The target was ribosome-binding factor A from Candidatus Stercoripulliclostridium, possibly a single domain of it.

Target sequence: MKIERVNSEIRKELMELITLEVKDPRVHDCEMLSIMRAETTGDLKYCKVYVSVMGSPDPAGVISGLNAASGYLRNELFARLKIRAVPELIFVLDDSIEYGLKIDRILKELNKDEKK

Starting antibody Fv, numbered sequentially along each chain: VH: EVQLQESGPSLVKPSQTLSLTCSVTGDSVTSRSWSWIRKFPGNKLEYMGYIAKDGSAEYHPSLKSRISITRDTSKNQYYLQLNSVTTEDTATYYCARHGSGYWGQGTSVTVSS VL: DIVLTQSPATLSVTPGDSVSLSCRASQSVYIFLHWYQQKSHESPRLLIKYAAVRESGIPSRFSGSGSGTDFTLSINSVETEDFGMYFCQQAFTFPATFGGGTKLEIK

Predicted starting complex, target first:
Amino acid sequence: MKIERVNSEIRKELMELITLEVKDPRVHDCEMLSIMRAETTGDLKYCKVYVSVMGSPDPAGVISGLNAASGYLRNELFARLKIRAVPELIFVLDDSIEYGLKIDRILKELNKDEKK
Amino acid sequence: EVQLQESGPSLVKPSQTLSLTCSVTGDSVTSRSWSWIRKFPGNKLEYMGYIAKDGSAEYHPSLKSRISITRDTSKNQYYLQLNSVTTEDTATYYCARHGSGYWGQGTSVTVSS
Amino acid sequence: DIVLTQSPATLSVTPGDSVSLSCRASQSVYIFLHWYQQKSHESPRLLIKYAAVRESGIPSRFSGSGSGTDFTLSINSVETEDFGMYFCQQAFTFPATFGGGTKLEIK
Repeated sequence: MKIERVNSEIRKELMELITLEVKDPRVHDCEMLSIMRAETTGDLKYCKVYVSVMGSPDPAGVISGLNAASGYLRNELFARLKIRAVPELIFVLDDSIEYGLKIDRILKELNKDEKK
Repeated sequence: EVQLQESGPSLVKPSQTLSLTCSVTGDSVTSRSWSWIRKFPGNKLEYMGYIAKDGSAEYHPSLKSRISITRDTSKNQYYLQLNSVTTEDTATYYCARHGSGYWGQGTSVTVSS
Repeated sequence: DIVLTQSPATLSVTPGDSVSLSCRASQSVYIFLHWYQQKSHESPRLLIKYAAVRESGIPSRFSGSGSGTDFTLSINSVETEDFGMYFCQQAFTFPATFGGGTKLEIK
């Protein structure tokens, strides 16, 4: 299986798992949490998962909570992905240049919801 | 429109408890995180803590032994209690909705014997 | 706690001048830095969020830039209503912290 497909499957399944299975209140005390991309090493040992967090009083705590759950999430991914090995997950904040443009778009969408 | 208003005493004696109320209109105290921030003489701002959507609170480590932030969902209010105050707690106290530009007007509190 | 160092402490300018205010963080706060204006006897007013996103209703002469540790608030063509204090705030790691402020004075 190609790395790009592994990354896509990890990204898809992780978003669902975080929503349903992670109990850390810091992870859910935000306006928006998104997985922006997943970058898996060619040997399938590690996956860097880039996360966008908006409206949190503690974005660093969100990342810490995700990394604390990484072993659990890896085990749940193993059951879902049907691959021989699931990489170790490392959650980081998205800091790409494109992040600033995405932030502006996301915040405009959140402001639409506030206008009711 | 979201509005916040602080209320409480303007003068508190040392060693007593400062109690402040933030009344919120236009939003629910359970829909967001809500903060207390204070501004000391000399323009220093300090983020004191917040109450999260689920009702749990997080406090600045320097205040943790003497601070309490709570809420009353039926009144749509949240509260600050600061125990064992000293003159160093003299400040203007603000309530604010986290992550937004919604702040109260502020209330000036002097701690003096 | 993350320390924010603002410079200069005071700027004296003529209306129409363009200015830049600096905020430097003791460690990376990514883009989780906000800028506030506070005039005498008023509550803080949010100007810029997430380093560069102007809050609704804020005039376009205000802009923000930077990421990581070095941030700038720019005011293009200062108006007399812009007099007051300017604070940066990091909201990356709890507890949030504020800079010491820059006072903008109209000559």

Every structure and outcome here reflects a computer's prediction of the interface, and none was measured in a lab.

## Round 1: VL I31W/F32Y

In CDR-L1, VL Ile31 rested against target Tyr99, and VL Phe32 against target Pro59 and Leu93. What I31W/F32Y did to predicted binding was strengthen it, and this design became the reference.

Trp31 extended its reach to target Asp94 and Asp95, while Tyr32 kept both ring contacts and added a hydrogen bond to the target's Val53 backbone. Either the broader ring or the new hydroxyl could have helped.

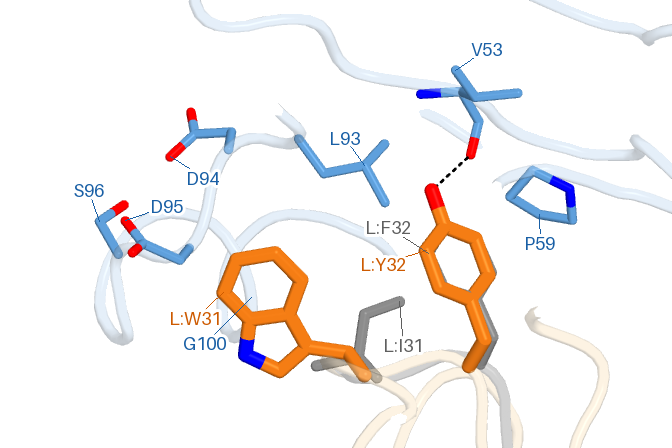
VL I31W/F32Y near target Val53, Pro59, Leu93, Asp94 and Asp95, with old side chains gray, new ones orange and target residues blue. In every panel, a dashed line is a polar contact in that particular model; some don't hold up in repeat predictions, and the text doesn't count them.

## Round 2: VL Y32N/F92I

VL Tyr32 shared target Leu93 with VL Phe92 of CDR-L3, which also packed against target Ala60 and bonded to it backbone to backbone. In this binder, Y32N/F92I sharply reduced predicted binding, so the reference stood.

Ile92 kept the backbone bond and touched Pro59 and Leu93, but Asn32 only grazed Pro59. Lost contacts at position 32 were a plausible cause, though two rings had gone at once.

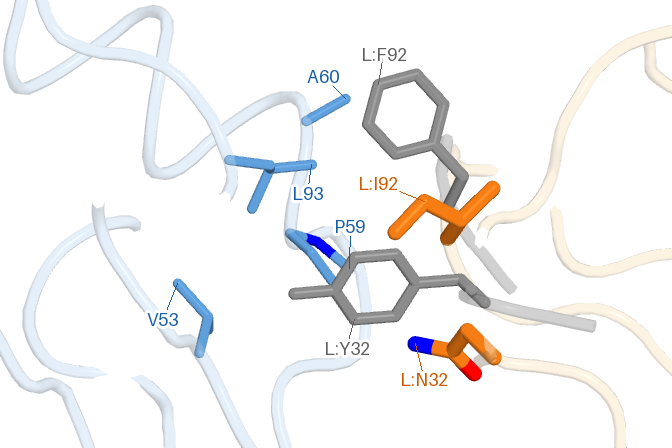
VL Y32N/F92I beside target Val53, Pro59, Ala60 and Leu93.

## Round 3: VH R32K and VL T93S

VH Arg32, in CDR-H1, formed salt bridges with target Glu31 and Glu114, while VL Thr93 just brushed target Asp58 and Ala60. Carrying R32K/T93S, the binder was expected to attach more firmly, and it became the reference.

Lys32 still lay against Glu31 but bridged only to Glu114, and Ser93 stayed peripheral. These contacts did not explain the gain.

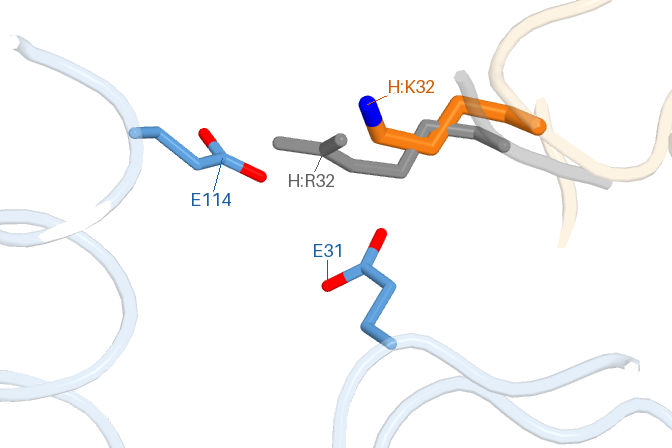
VH R32K with target Glu31 and Glu114.

## Round 4: VL K49L

VL Lys49, a framework residue, leaned on Leu107 in a target helix. Incorporating K49L left predicted affinity about the same, and the reference kept lysine.

Leucine made the same contact, suggesting that lysine's hydrocarbon stem mattered more here than its charge.

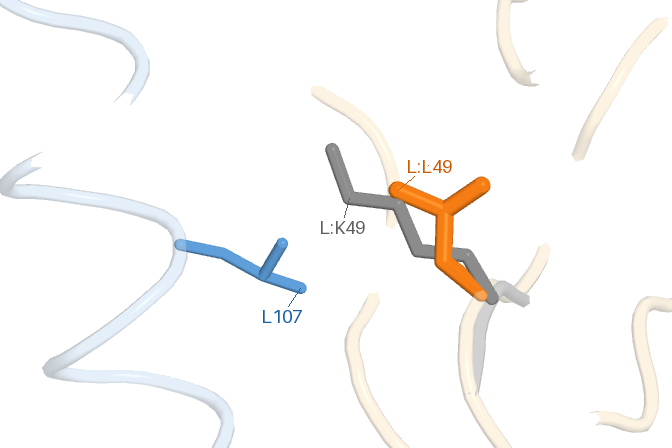
VL K49L next to target Leu107.

## Round 5: VL Y32Q/F94L

VL Tyr32 touched target Val53, Pro59 and Leu93. VL Phe94 covered target Asp58 and hydrogen-bonded to it through its own backbone. What Y32Q/F94L did to modelled binding was weaken it, and both mutations were dropped.

Gln32 preserved the Val53 bond but lost Leu93. Leu94 lost the bond to Asp58, and VH Lys32 lost its bridge to Glu114. Keeping the Val53 bond was apparently not enough to offset these changes.

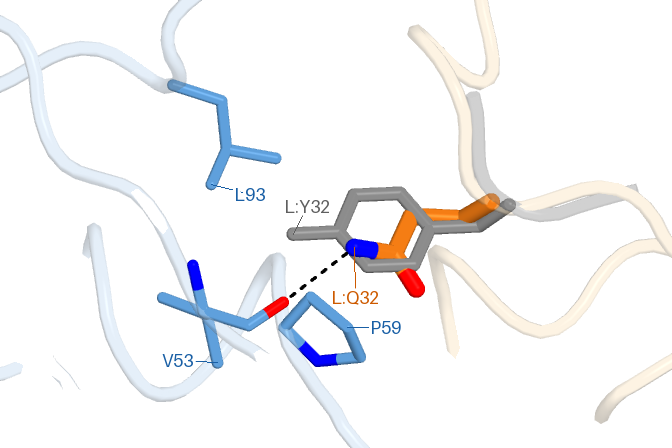
VL Y32Q among target Val53, Pro59 and Leu93.

## Round 6: VL Y50H

In CDR-L2, VL Tyr50 sat against target Met54, Ile103 and Leu107 and hydrogen-bonded to the target's Gly55 backbone. In this binder, Y50H reduced predicted binding and was not kept.

Histidine touched all three hydrophobic residues but missed Gly55, and VL Tyr32 slipped off Leu93. The shorter, more polar ring probably could not match tyrosine's combination of packing and reach.

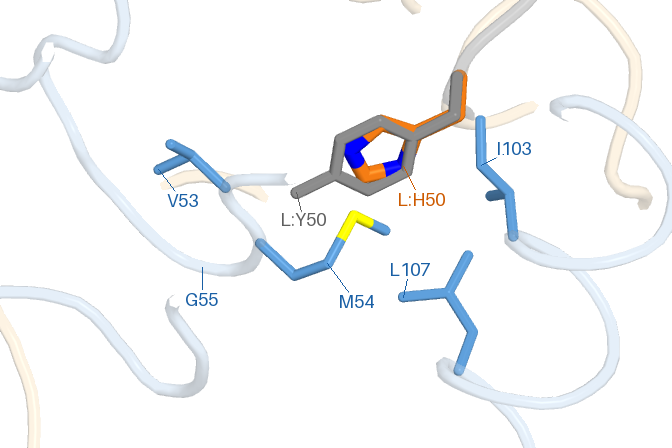
VL Y50H with target Met54, Gly55, Ile103 and Leu107.

## Round 7: VH S33Q and VL Y30V

VH Ser33 hydrogen-bonded to target Asp29 and touched Pro57, while VL Tyr30 lay across target Leu93 and Asp95. Carrying S33Q/Y30V, the binder was predicted to attach less firmly, leaving the reference unchanged.

Gln33 bonded to the Asp29 backbone, and Val30 no longer reached Leu93. VH Lys53 lost its bond to target Cys30, and VH Asp54 came close to the similarly charged Asp29. Both lost contacts and repulsion may have contributed.

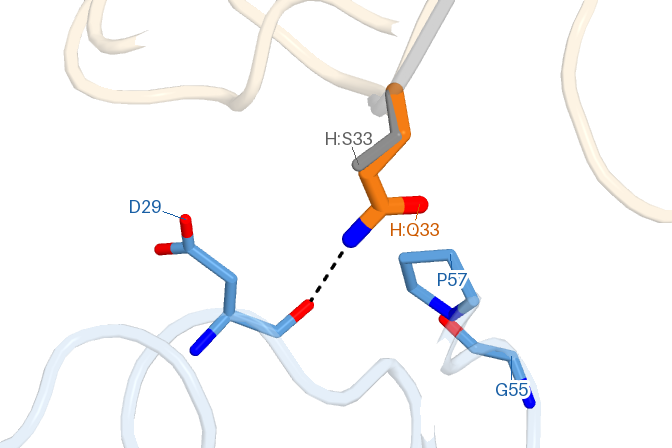
VH S33Q near target Asp29, Gly55 and Pro57.

## Round 8: VL Y32I

This round changed only VL Tyr32, the partner of target Val53, Pro59 and Leu93. Incorporating Y32I greatly reduced predicted affinity, so tyrosine stayed.

Isoleucine retained just Pro59. Hydrophobicity alone seemed insufficient: like asparagine and glutamine, it failed to span the distance to Leu93, and it had no hydroxyl to offer Val53.

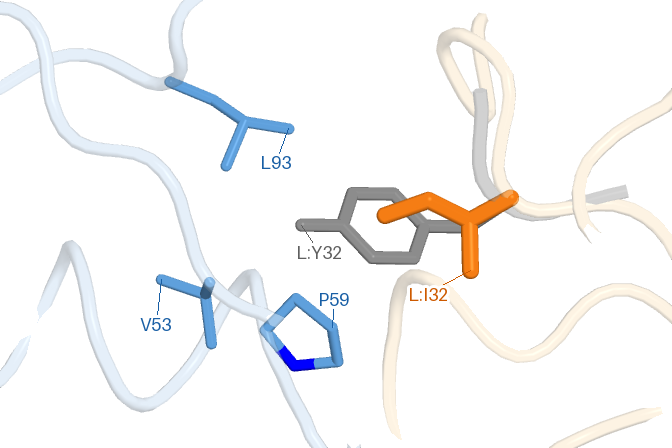
VL Y32I facing target Val53, Pro59 and Leu93.

## Round 9: VL F92Y

VL Phe92 packed against target Ala60 and Leu93, with a backbone bond to Ala60. What F92Y did to predicted binding was leave it essentially as it was, and the reference kept phenylalanine.

Tyrosine reproduced those contacts. Its hydroxyl found no bonding partner on the target, which probably explained why it added little.

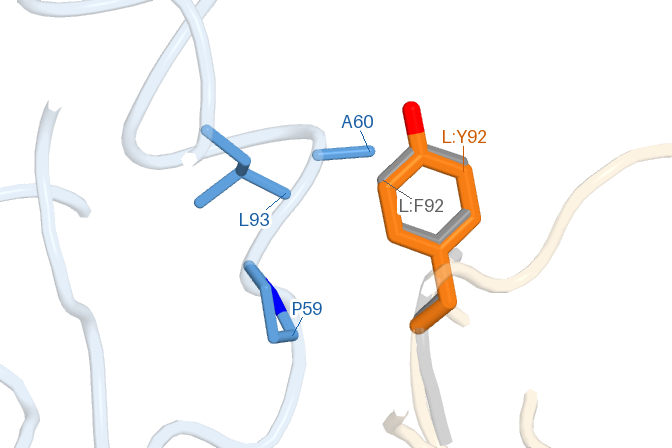
VL F92Y beside target Pro59, Ala60 and Leu93.

## Round 10: VL K49F

VL Lys49 still rested on target Leu107. In this binder, K49F reduced computed binding and was discarded.

Phenylalanine also touched Leu107, while elsewhere VH Lys32 lost its bridge to Glu114. Since leucine had been tolerated, the ring's bulk was a likelier problem than the missing charge, though the local contacts did not show why.

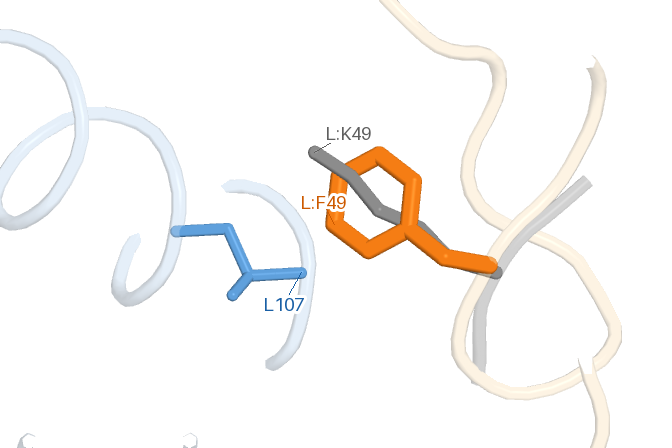
VL K49F alongside target Leu107.

## Round 11: VH H98L

In CDR-H3, VH His98 touched target Pro57 and hydrogen-bonded to the target's Ser56 backbone. Carrying H98L, the binder was expected to attach about as firmly, and the reference kept histidine.

Leucine gave up the bond but stayed on Pro57. Covering the proline may have been this position's main job.

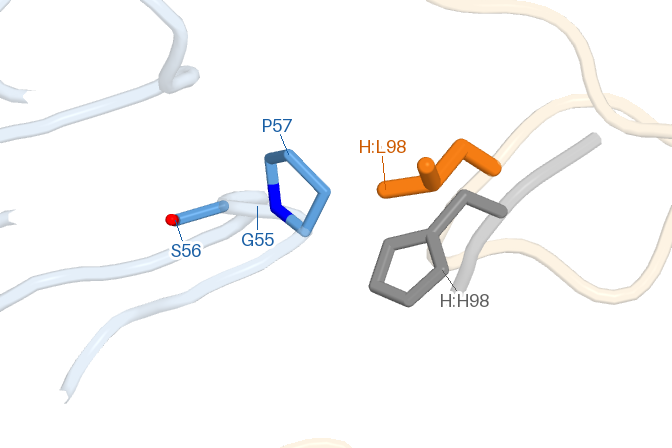
VH H98L by target Gly55, Ser56 and Pro57.

## Round 12: VH A52Y and VL F92L

VH Ala52, in CDR-H2, made only glancing contact with target Asp29, while VL Phe92 lay against target Ala60 and Leu93. Incorporating A52Y/F92L reduced predicted affinity, and neither mutation was kept.

Tyr52 gained target Pro25, Arg26 and Asp29, but Leu92 lost Leu93. VH Lys32 also let go of Glu31 and Glu114, and VH Lys53 traded Cys30 for Asp29. The new surface seemingly did not repay the disturbance to existing contacts.

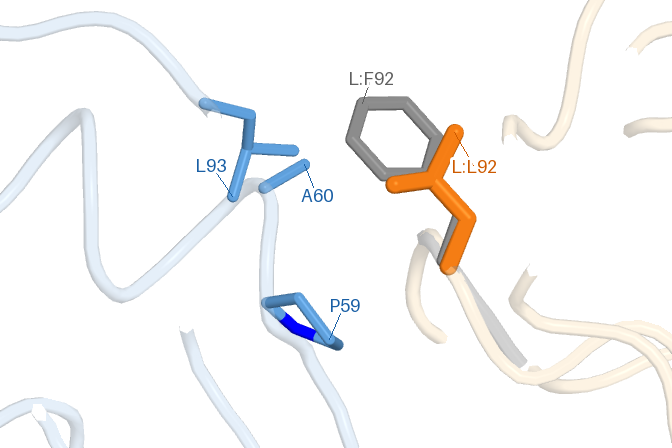
VL F92L near target Pro59, Ala60 and Leu93.

## Round 13: VH E58K

VH Glu58, in CDR-H2, had no lasting contact with the target. What E58K did to predicted binding was strengthen it, making this the new reference.

Lys58 formed a salt bridge with target Asp58, and VH Tyr50 replaced VH Ser33 as the hydrogen-bond partner of target Asp29. Reversing the charge probably turned an idle position into a good match for this acidic loop.

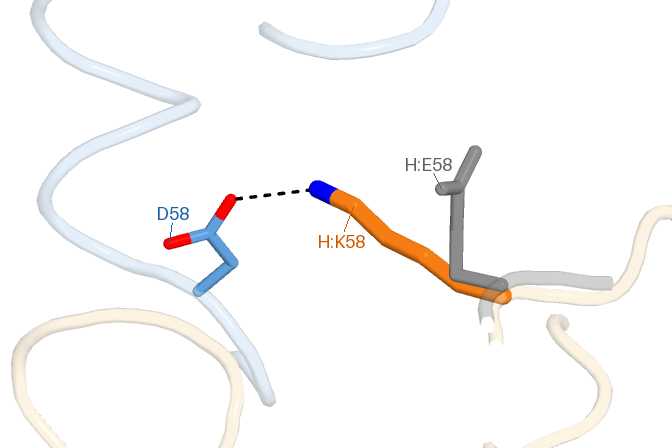
VH E58K with target Asp58.

## Round 14: VL A91M/F92W

VL Ala91 lightly touched target Ser56 and Pro59, next to VL Phe92 on target Ala60 and Leu93. In this binder, A91M/F92W reduced modelled binding, so the reference held.

Met91 made only faint contacts, and Trp92 added Pro59. Meanwhile, VH Lys32 lost its bridge to Glu114 and VL Trp31 lost target Gly100. The extra bulk may have shifted the binder's seating.

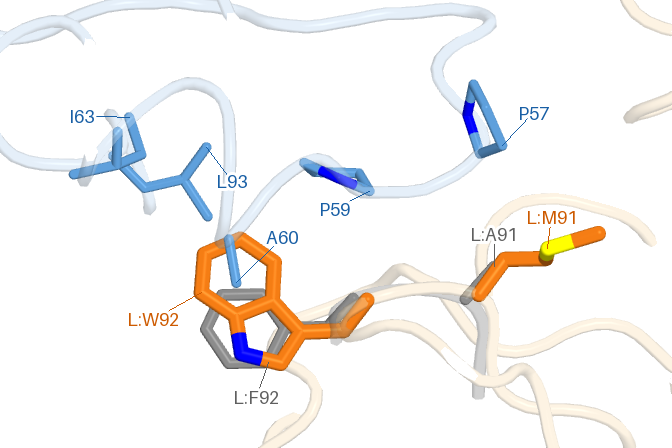
VL A91M/F92W among target Pro57, Pro59, Ala60, Ile63 and Leu93.

## Round 15: VL F92W

Here VL Phe92, on target Ala60 and Leu93, was changed alone. Carrying F92W, the binder was predicted to attach less firmly, and phenylalanine remained.

Tryptophan kept the old contacts and added Pro59, but VL Val53 lost target Ile103. With tyrosine tolerated, the double ring was perhaps too wide for this site.

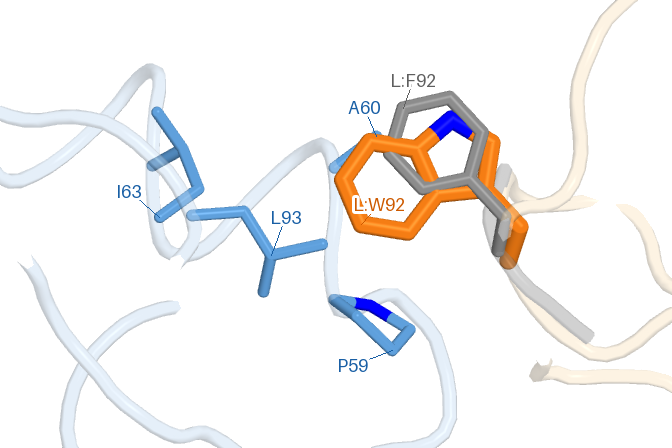
VL F92W against target Pro59, Ala60, Ile63 and Leu93.

## Round 16: VH K53T and VL Y50T

VH Lys53 hydrogen-bonded to the target's Cys30 backbone, and VL Tyr50 engaged target Met54, Gly55, Ile103 and Leu107. Incorporating K53T/Y50T severely reduced predicted affinity, and both were rejected.

Thr53 merely skimmed Asp29, Thr50 kept only Leu107, and VH Lys32 lost both glutamates. The threonines were probably too short, though their separate costs were unknown.

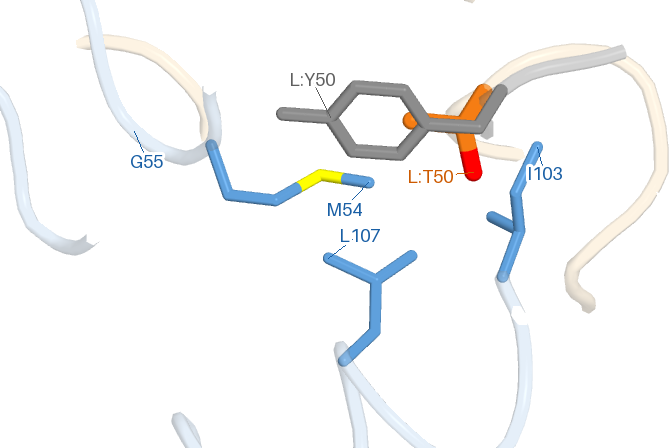
VL Y50T with target Met54, Gly55, Ile103 and Leu107.

## What the predictions favor

The best design came from round 13. It carried VH R32K/E58K and VL I31W/F32Y/T93S, and its predicted binding was far stronger than the starting design's.

Final sequence: VH: EVQLQESGPSLVKPSQTLSLTCSVTGDSVTSKSWSWIRKFPGNKLEYMGYIAKDGSAKYHPSLKSRISITRDTSKNQYYLQLNSVTTEDTATYYCARHGSGYWGQGTSVTVSS VL: DIVLTQSPATLSVTPGDSVSLSCRASQSVYWYLHWYQQKSHESPRLLIKYAAVRESGIPSRFSGSGSGTDFTLSINSVETEDFGMYFCQQAFSFPATFGGGTKLEIK

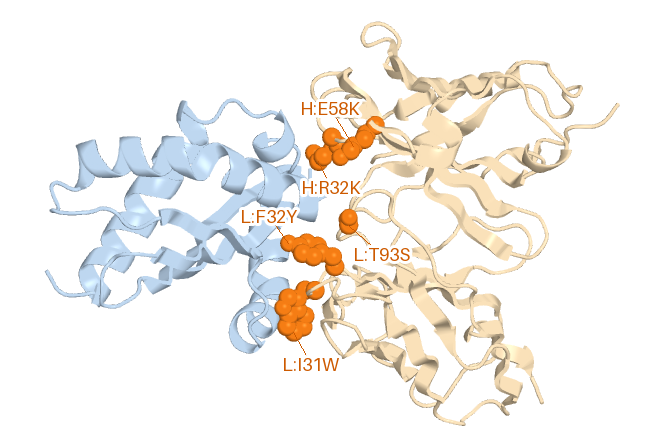
The final complex, with the target pale blue, the binder pale orange and side chains that differ from the start as orange spheres.

On the VL side, the predictions favored aromatic rings over the target's hydrophobic surface. The clearest preferences were for Tyr32 and Tyr50, each combining packing with a hydrogen bond to the target backbone. VL 92 suited phenylalanine or tyrosine against target Ala60 and Leu93. VL Tyr30, Trp31 and Phe94 extended the interface, though none was tested alone.

On the VH side, the predictions favored positive charge facing the target's acids, most clearly Lys58 opposite Asp58. VH Lys32 and Arg97 both bridged to target Glu114, and VH Lys53 bonded to the Cys30 backbone. Leucine was tolerated at VH 98 and VL 49.

The changes to avoid were smaller replacements for VL Tyr32 or Tyr50, tryptophan at VL 92 and phenylalanine at VL 49. Added bulk could gain a local contact while costing others across the interface.